We start with a helical minibinder of 94 residues, set against a bacterial DUF3253 domain-containing protein.

Here is the target: MRLMKQDNDEIEKEEDPVILYIMNAVERGASVHPRDIAIEIADDRAKENSPKDAWRKYLIAVKQQAKNLARQGRISILRRGVPIDPNKMKGLVKLSLPVEGAPTGRRENDDEEA

And here is the starting design: SRLSEEELRREIREVAEELGREYSEDDIEKLLEMVLDVIEEPDAFMEELFLEAKNPDEAERPMELVFEVLRKAGYDIEDFERRFREKLREERAQ

The predicted pose of the binder on its target:
Amino acid sequence: MRLMKQDNDEIEKEEDPVILYIMNAVERGASVHPRDIAIEIADDRAKENSPKDAWRKYLIAVKQQAKNLARQGRISILRRGVPIDPNKMKGLVKLSLPVEGAPTGRRENDDEEA
Amino acid sequence: SRLSEEELRREIREVAEELGREYSEDDIEKLLEMVLDVIEEPDAFMEELFLEAKNPDEAERPMELVFEVLRKAGYDIEDFERRFREKLREERAQ
């Protein structure tokens, strides 16, 4: 495969590390809780003597990036298995790979070419 | 427990009336969602409730109704209710 870009570091300066954690998590399974992703990030950083509740800060960041990714169509935000508008995210949600027909909350030119 | 959403919605309406709370269809739906979230994912729900509320009072208000509904529906919520009060105290001490 033409991995092509450059070396094996796919993270150059395009991606916030939080985005990489999100994408890795959704590619792994059907859907994942943002809290589990935040805990994973905090566990990796716990080697630096982080506060025990540091995952809460990462949860905020994960949810912010999840909204951005869903608006771009790179993931879907699910409420009880049903895709929801990322701009109307409320209550508990899960994240998944994009679901066809999921609302993105945007009117970009995604469906102009029909 | 195997209460239907219709049965839970009925309980929500009854408890809201007992607490002197006016309710709309939107309020009933939001409360139903909270009840179901507590049943399925109590810890995740508690964290997000306090993150989204502007202040601890906003987090506390719906929970009084939610706890009563769950208790009437037969759920054992004693441990969760205790942890909620501890977290509420911590948030207020900030």

Every structure we discuss, and every effect of a swap, comes from computation, and none has been measured.

The binder presents an acidic face to a basic patch on the target. From its second helix, Glu33, Asp37 and Glu40 form salt bridges to the target's Arg79 and Arg80. In the following loop, Glu41 hydrogen-bonds to target His33. From the third helix, Glu47 pairs with target Arg56, and Glu48 and Glu52 with target Lys63, while Leu51 rests against target Leu59 and Ile60. We compare each variant with the best design so far, which we call the baseline.

## D37E

According to the prediction, D37E makes the binder worse at holding the target. Asp37 bridges the target's Arg79 and Arg80 and lies against its Leu92. Glutamate keeps the charge but adds a carbon, and the variant finds no reliable placement. Length seems to matter here, so we keep aspartate.

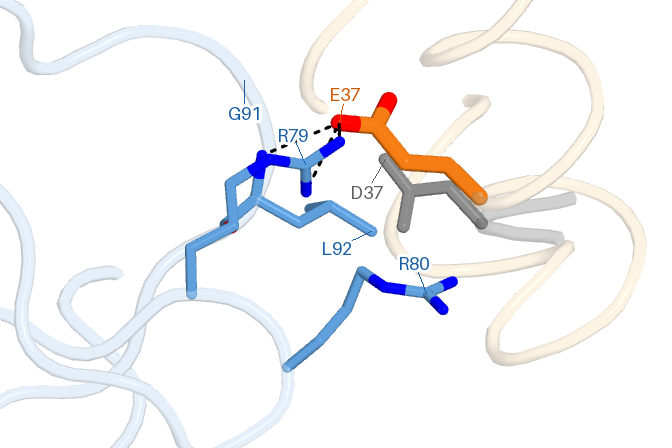
D37E, with the old side chain in gray, the new one in orange, and target Arg79, Arg80, Gly91 and Leu92 in blue. Only one of the repeated predictions is pictured each time, with dashes for its possible hydrogen bonds; a bond that most other predictions lack is treated as absent in the text.

## D37S

Following D37S, the modelled complex shows impaired binding. Serine is small and neutral, so it cannot replace those salt bridges, and the binder's position is again uncertain. Together, the two swaps suggest that this site needs both the charge and the reach of aspartate.

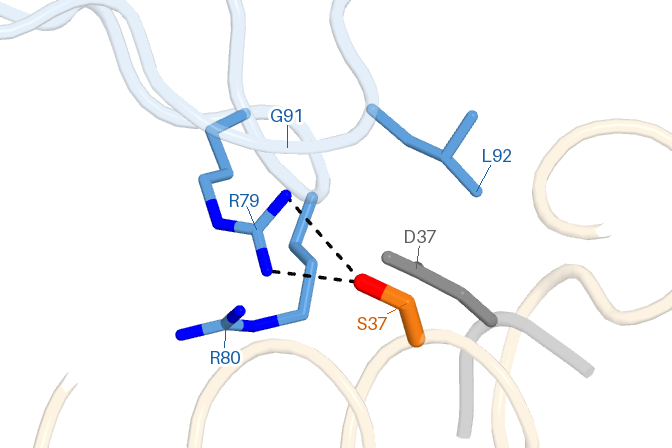
D37S beside target Arg79, Arg80, Gly91 and Leu92.

## M46L

With M46L, binding is expected to increase relative to the baseline. Neither side chain at this third-helix position keeps in touch with the target, and nearby Leu51 loses its contact with target Ile60. The contacts don't explain the gain, though leucine may steady the binder's own fold. We carry M46L forward.

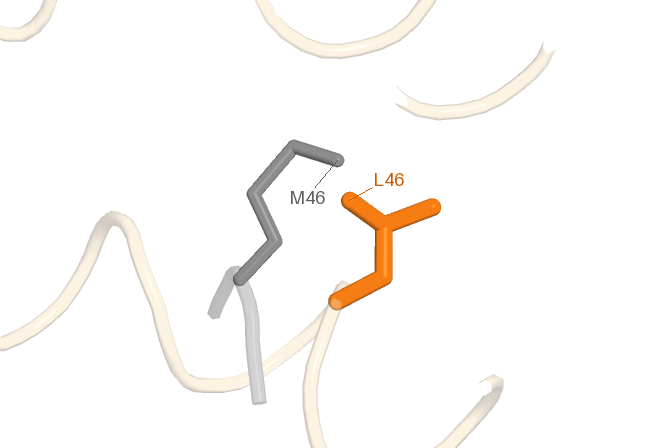
M46L, with no target residue close enough to draw.

## E41F

For E41F, the computed verdict is that binding worsens. In the baseline, this loop glutamate hydrogen-bonds to target His33 and forms a salt bridge with target Lys94. Phenylalanine can do neither, which may be why no convincing arrangement of the complex emerges. Glu41 stays.

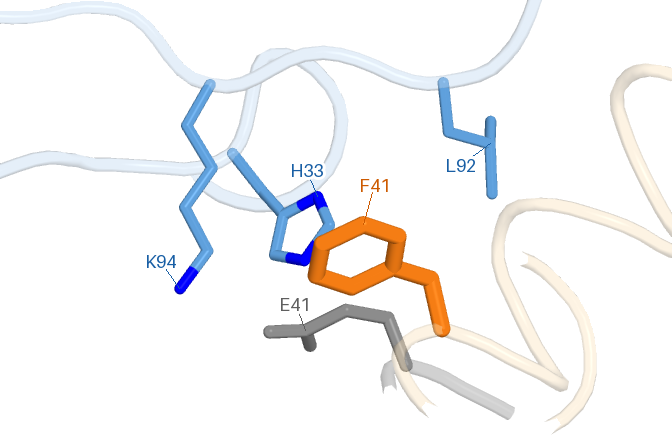
E41F near target His33, Leu92 and Lys94.

## K72R

Against the baseline, K72R is predicted to leave binding about the same. We are trading one positive side chain for another on the fourth helix, and neither makes lasting contact with the target. We stay with lysine.

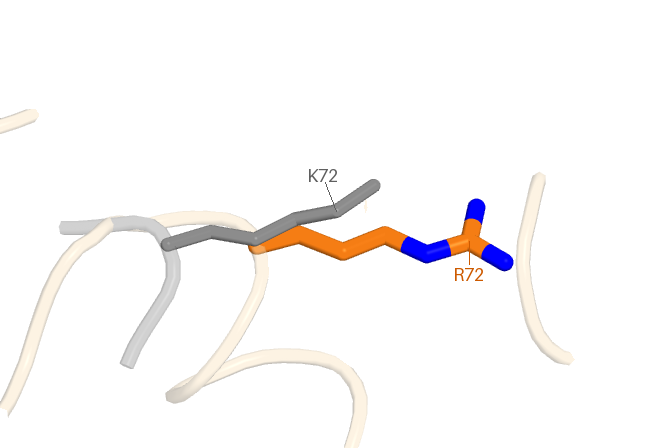
K72R, with no target residue within drawing range.

## E47R

The prediction is that E47R loosens the binder's hold. At this stage Glu47, on the third helix, lies against target Arg35 and Trp55. Reversing its charge probably sets arginine against arginine, although the variant's placement is too uncertain to confirm that. We keep glutamate.

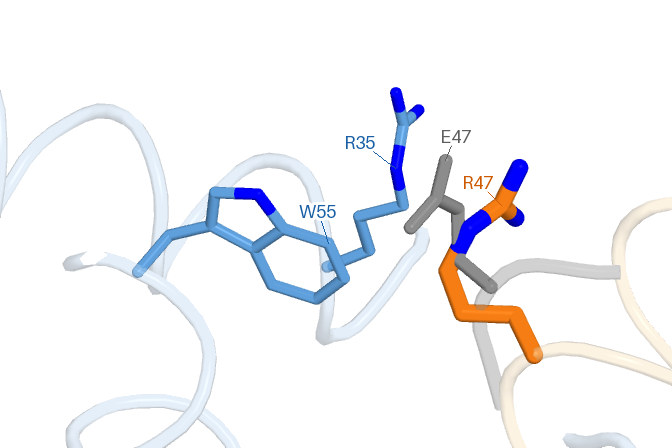
E47R next to target Arg35 and Trp55.

## L51P

After L51P, the complex shows improved predicted binding. Leucine touches target Arg56 and Leu59, while proline keeps only the Arg56 contact. That is surprising, since proline often disrupts helices, and the contacts offer no clear reason. Perhaps its compact, rigid ring suits this part of the third helix. Pro51 joins the baseline.

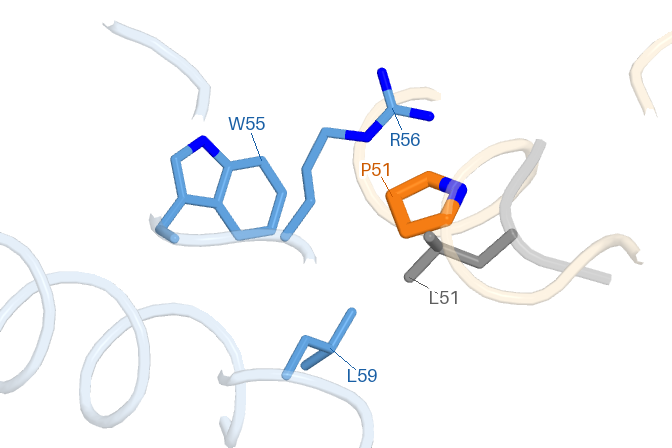
L51P with target Trp55, Arg56 and Leu59.

## E91F

Once we make E91F, binding is expected to fall below the baseline. Glu91 reaches from the fifth helix to form a salt bridge with target Arg56, whereas phenylalanine makes no persistent contact. Binder Lys30 also comes away from target Lys90. The lost charge pair is a likely cause, and we retain Glu91.

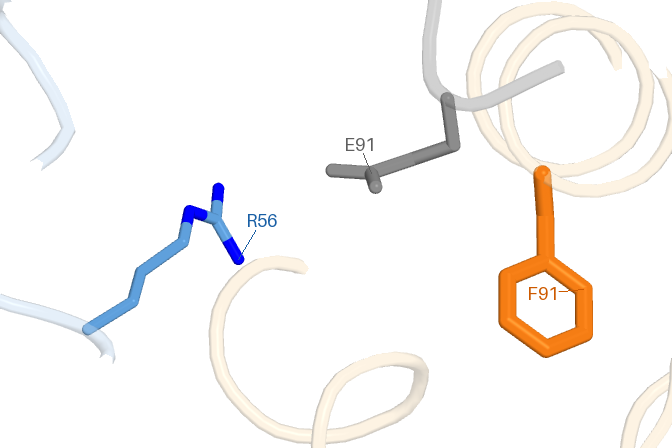
E91F and target Arg56.

## E29W

The predicted verdict on E29W is that binding is far worse. Glu29, on the second helix, only grazes target Lys90, yet with tryptophan the binder has no dependable position on the target. So light a contact hardly explains so large a loss, though negative charge near that lysine may matter, or the ring may not fit. We drop the swap.

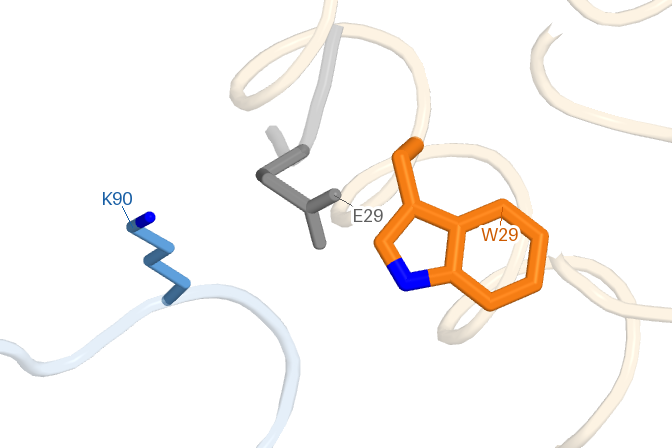
E29W laid onto the earlier design's pose, near target Lys90.

## P51E

Compared with the baseline, P51E is predicted to give a poorer binder. Glutamate still touches target Arg56, adds a salt bridge to it, and reaches target Leu59. Elsewhere, however, binder Lys30 loses its contact with target Lys90. A local gain may come at the cost of the overall fit, so Pro51 remains.

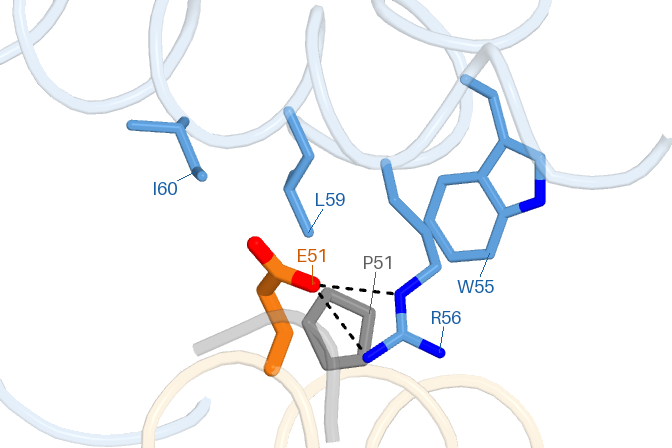
P51E among target Trp55, Arg56, Leu59 and Ile60.

## E29R

By the prediction, E29R makes the binder less able to hold the target. Where glutamate brushes target Lys90, arginine brings a positive charge close to another positive charge. Repulsion is the natural reading, and we keep Glu29.

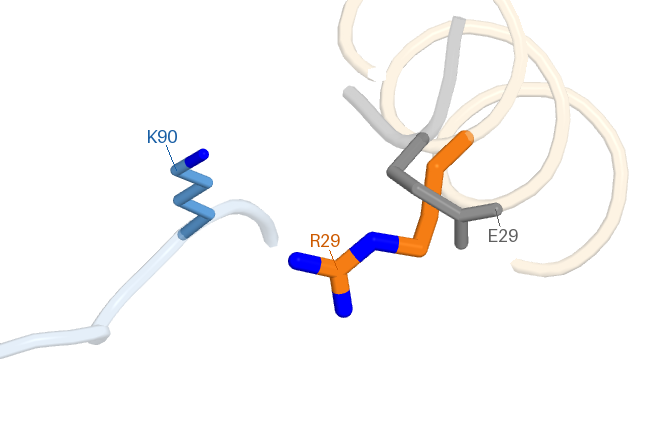
E29R beside target Lys90.

## E29F

Following E29F, modelled binding is severely impaired. Phenylalanine removes the acid near target Lys90, and we get no trustworthy placement. All three replacements here lose the negative charge, but the aromatic ones fare worst, suggesting an added penalty for a bulky ring. The baseline stands.

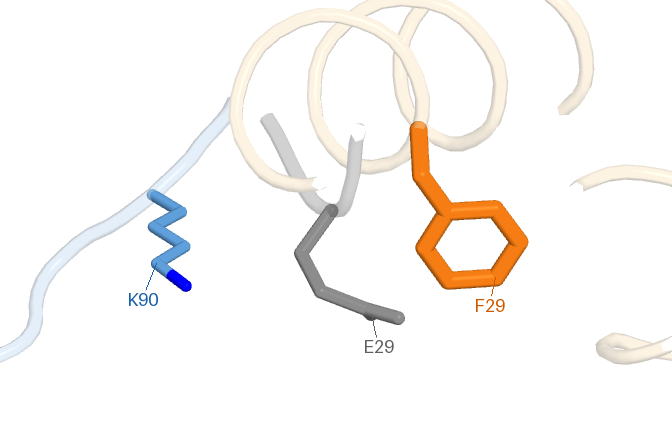
E29F laid onto the earlier design's pose, with target Lys90.

## P51Q

With P51Q, we expect binding to decrease relative to the baseline. Glutamine touches target Leu59 as well as Arg56, and again binder Lys30 parts from target Lys90. Leucine, glutamate and glutamine all reach Leu59 and all trail proline, which points to shape or backbone geometry more than charge. We keep proline.

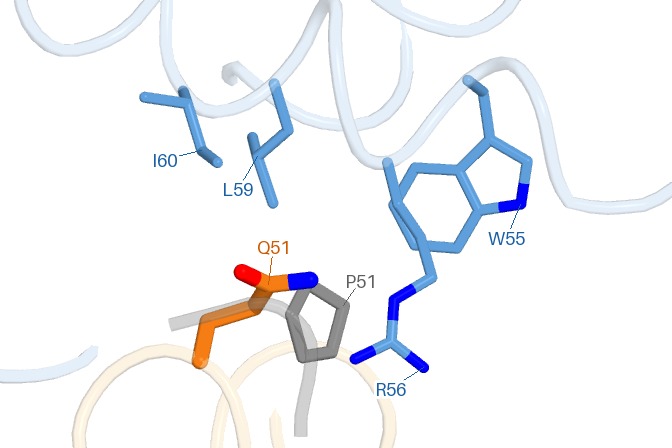
P51Q among target Trp55, Arg56, Leu59 and Ile60.

## A44E

For A44E, the computed verdict is improved binding. Alanine, on the third helix, only just reaches target His33 and Leu92. Glutamate settles against both, and against target Arg35, with which it forms a salt bridge. It appears to fill spare room while supplying a complementary charge. We carry A44E forward.

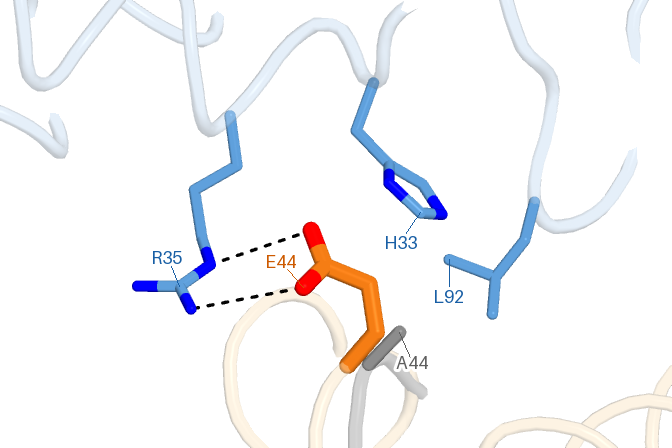
A44E with target His33, Arg35 and Leu92.

## D26W

Against this baseline, D26W is predicted to leave us a weaker binder. Asp26, on the second helix, has no stable target contact at this point. Tryptophan leans on target Lys90, but binder Glu44 loses its contact with target Leu92. That trade may be unfavorable, as may removing an acid near a lysine. Asp26 stays.

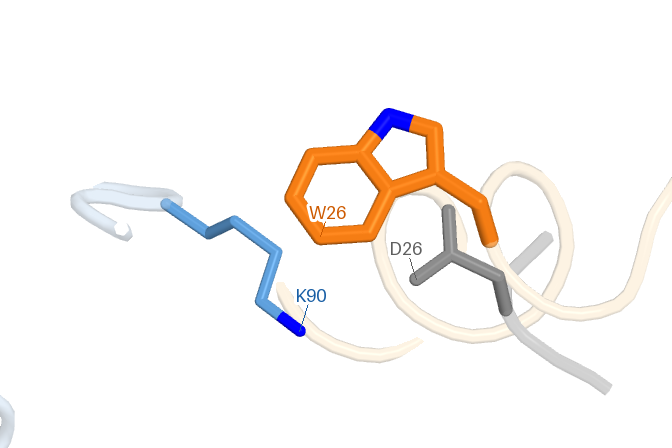
D26W beside target Lys90.

## E33I

According to the prediction, E33I makes the binder better at holding the target. In the baseline, Glu33 on the second helix lies against target Arg79 and Lys90 and has a backbone hydrogen bond with Arg79, but no longer its starting salt bridge. Isoleucine keeps the hydrogen bond and the Lys90 contact, giving up the packing against Arg79. No new contact explains the gain, though a nonpolar side chain may sit better along the lysine's carbon chain. We keep E33I.

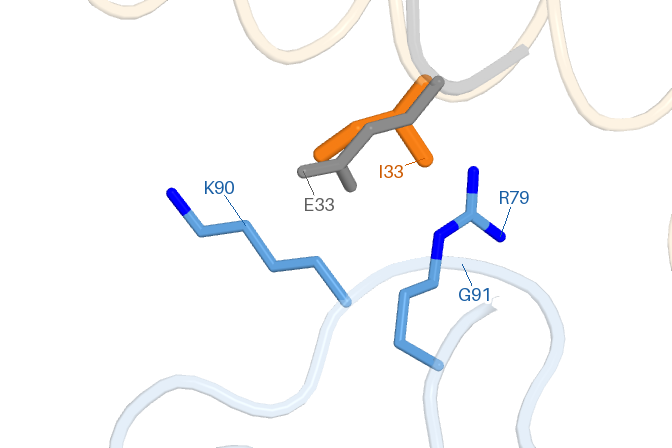
E33I with target Arg79, Lys90 and Gly91.

## What this target wants

Our best design combines E33I, A44E, M46L and L51P. It is predicted to bind far better than the starting design, with a confidently modelled interface.

Here is its sequence: SRLSEEELRREIREVAEELGREYSEDDIEKLLIMVLDVIEEPDEFLEELFPEAKNPDEAERPMELVFEVLRKAGYDIEDFERRFREKLREERAQ

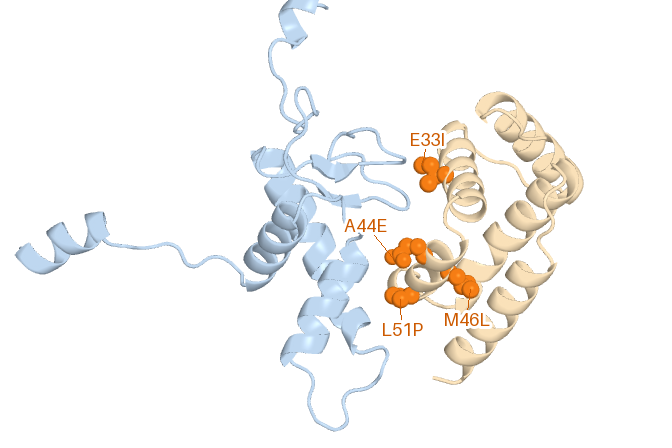
The whole final complex, with the target in pale blue, the binder in pale orange, and side chains that differ from the start as orange spheres.

The predictions favor an acidic face, carried mainly by the binder's second and third helices. Binder Asp37 pairs with target Arg79, Glu40 with Arg80, Glu44 with Arg35, and Glu48 and Glu52 with Lys63, while Glu41 hydrogen-bonds to His33. Around them, binder Glu5, Asp26 and Glu91 pair with target Arg80, Lys90 and Arg56, respectively. Several of the central acids also rest against target Leu92, so fit probably matters alongside charge, with aspartate preferred at binder position 37 and glutamate at 44.

In a few binder positions, the predictions favor nonpolar side chains: isoleucine at 33 against target Lys90, proline at 51 against target Trp55 and Arg56, and leucine at 46, outside the contact surface.

They disfavor positive charge at binder positions 29 and 47, longer side chains at 51, and aromatic rings in place of the acids at 26, 41, 91 and especially 29. And they favor judging the interface as a whole, because a swap can add a contact, even a salt bridge, and still lower the expected binding.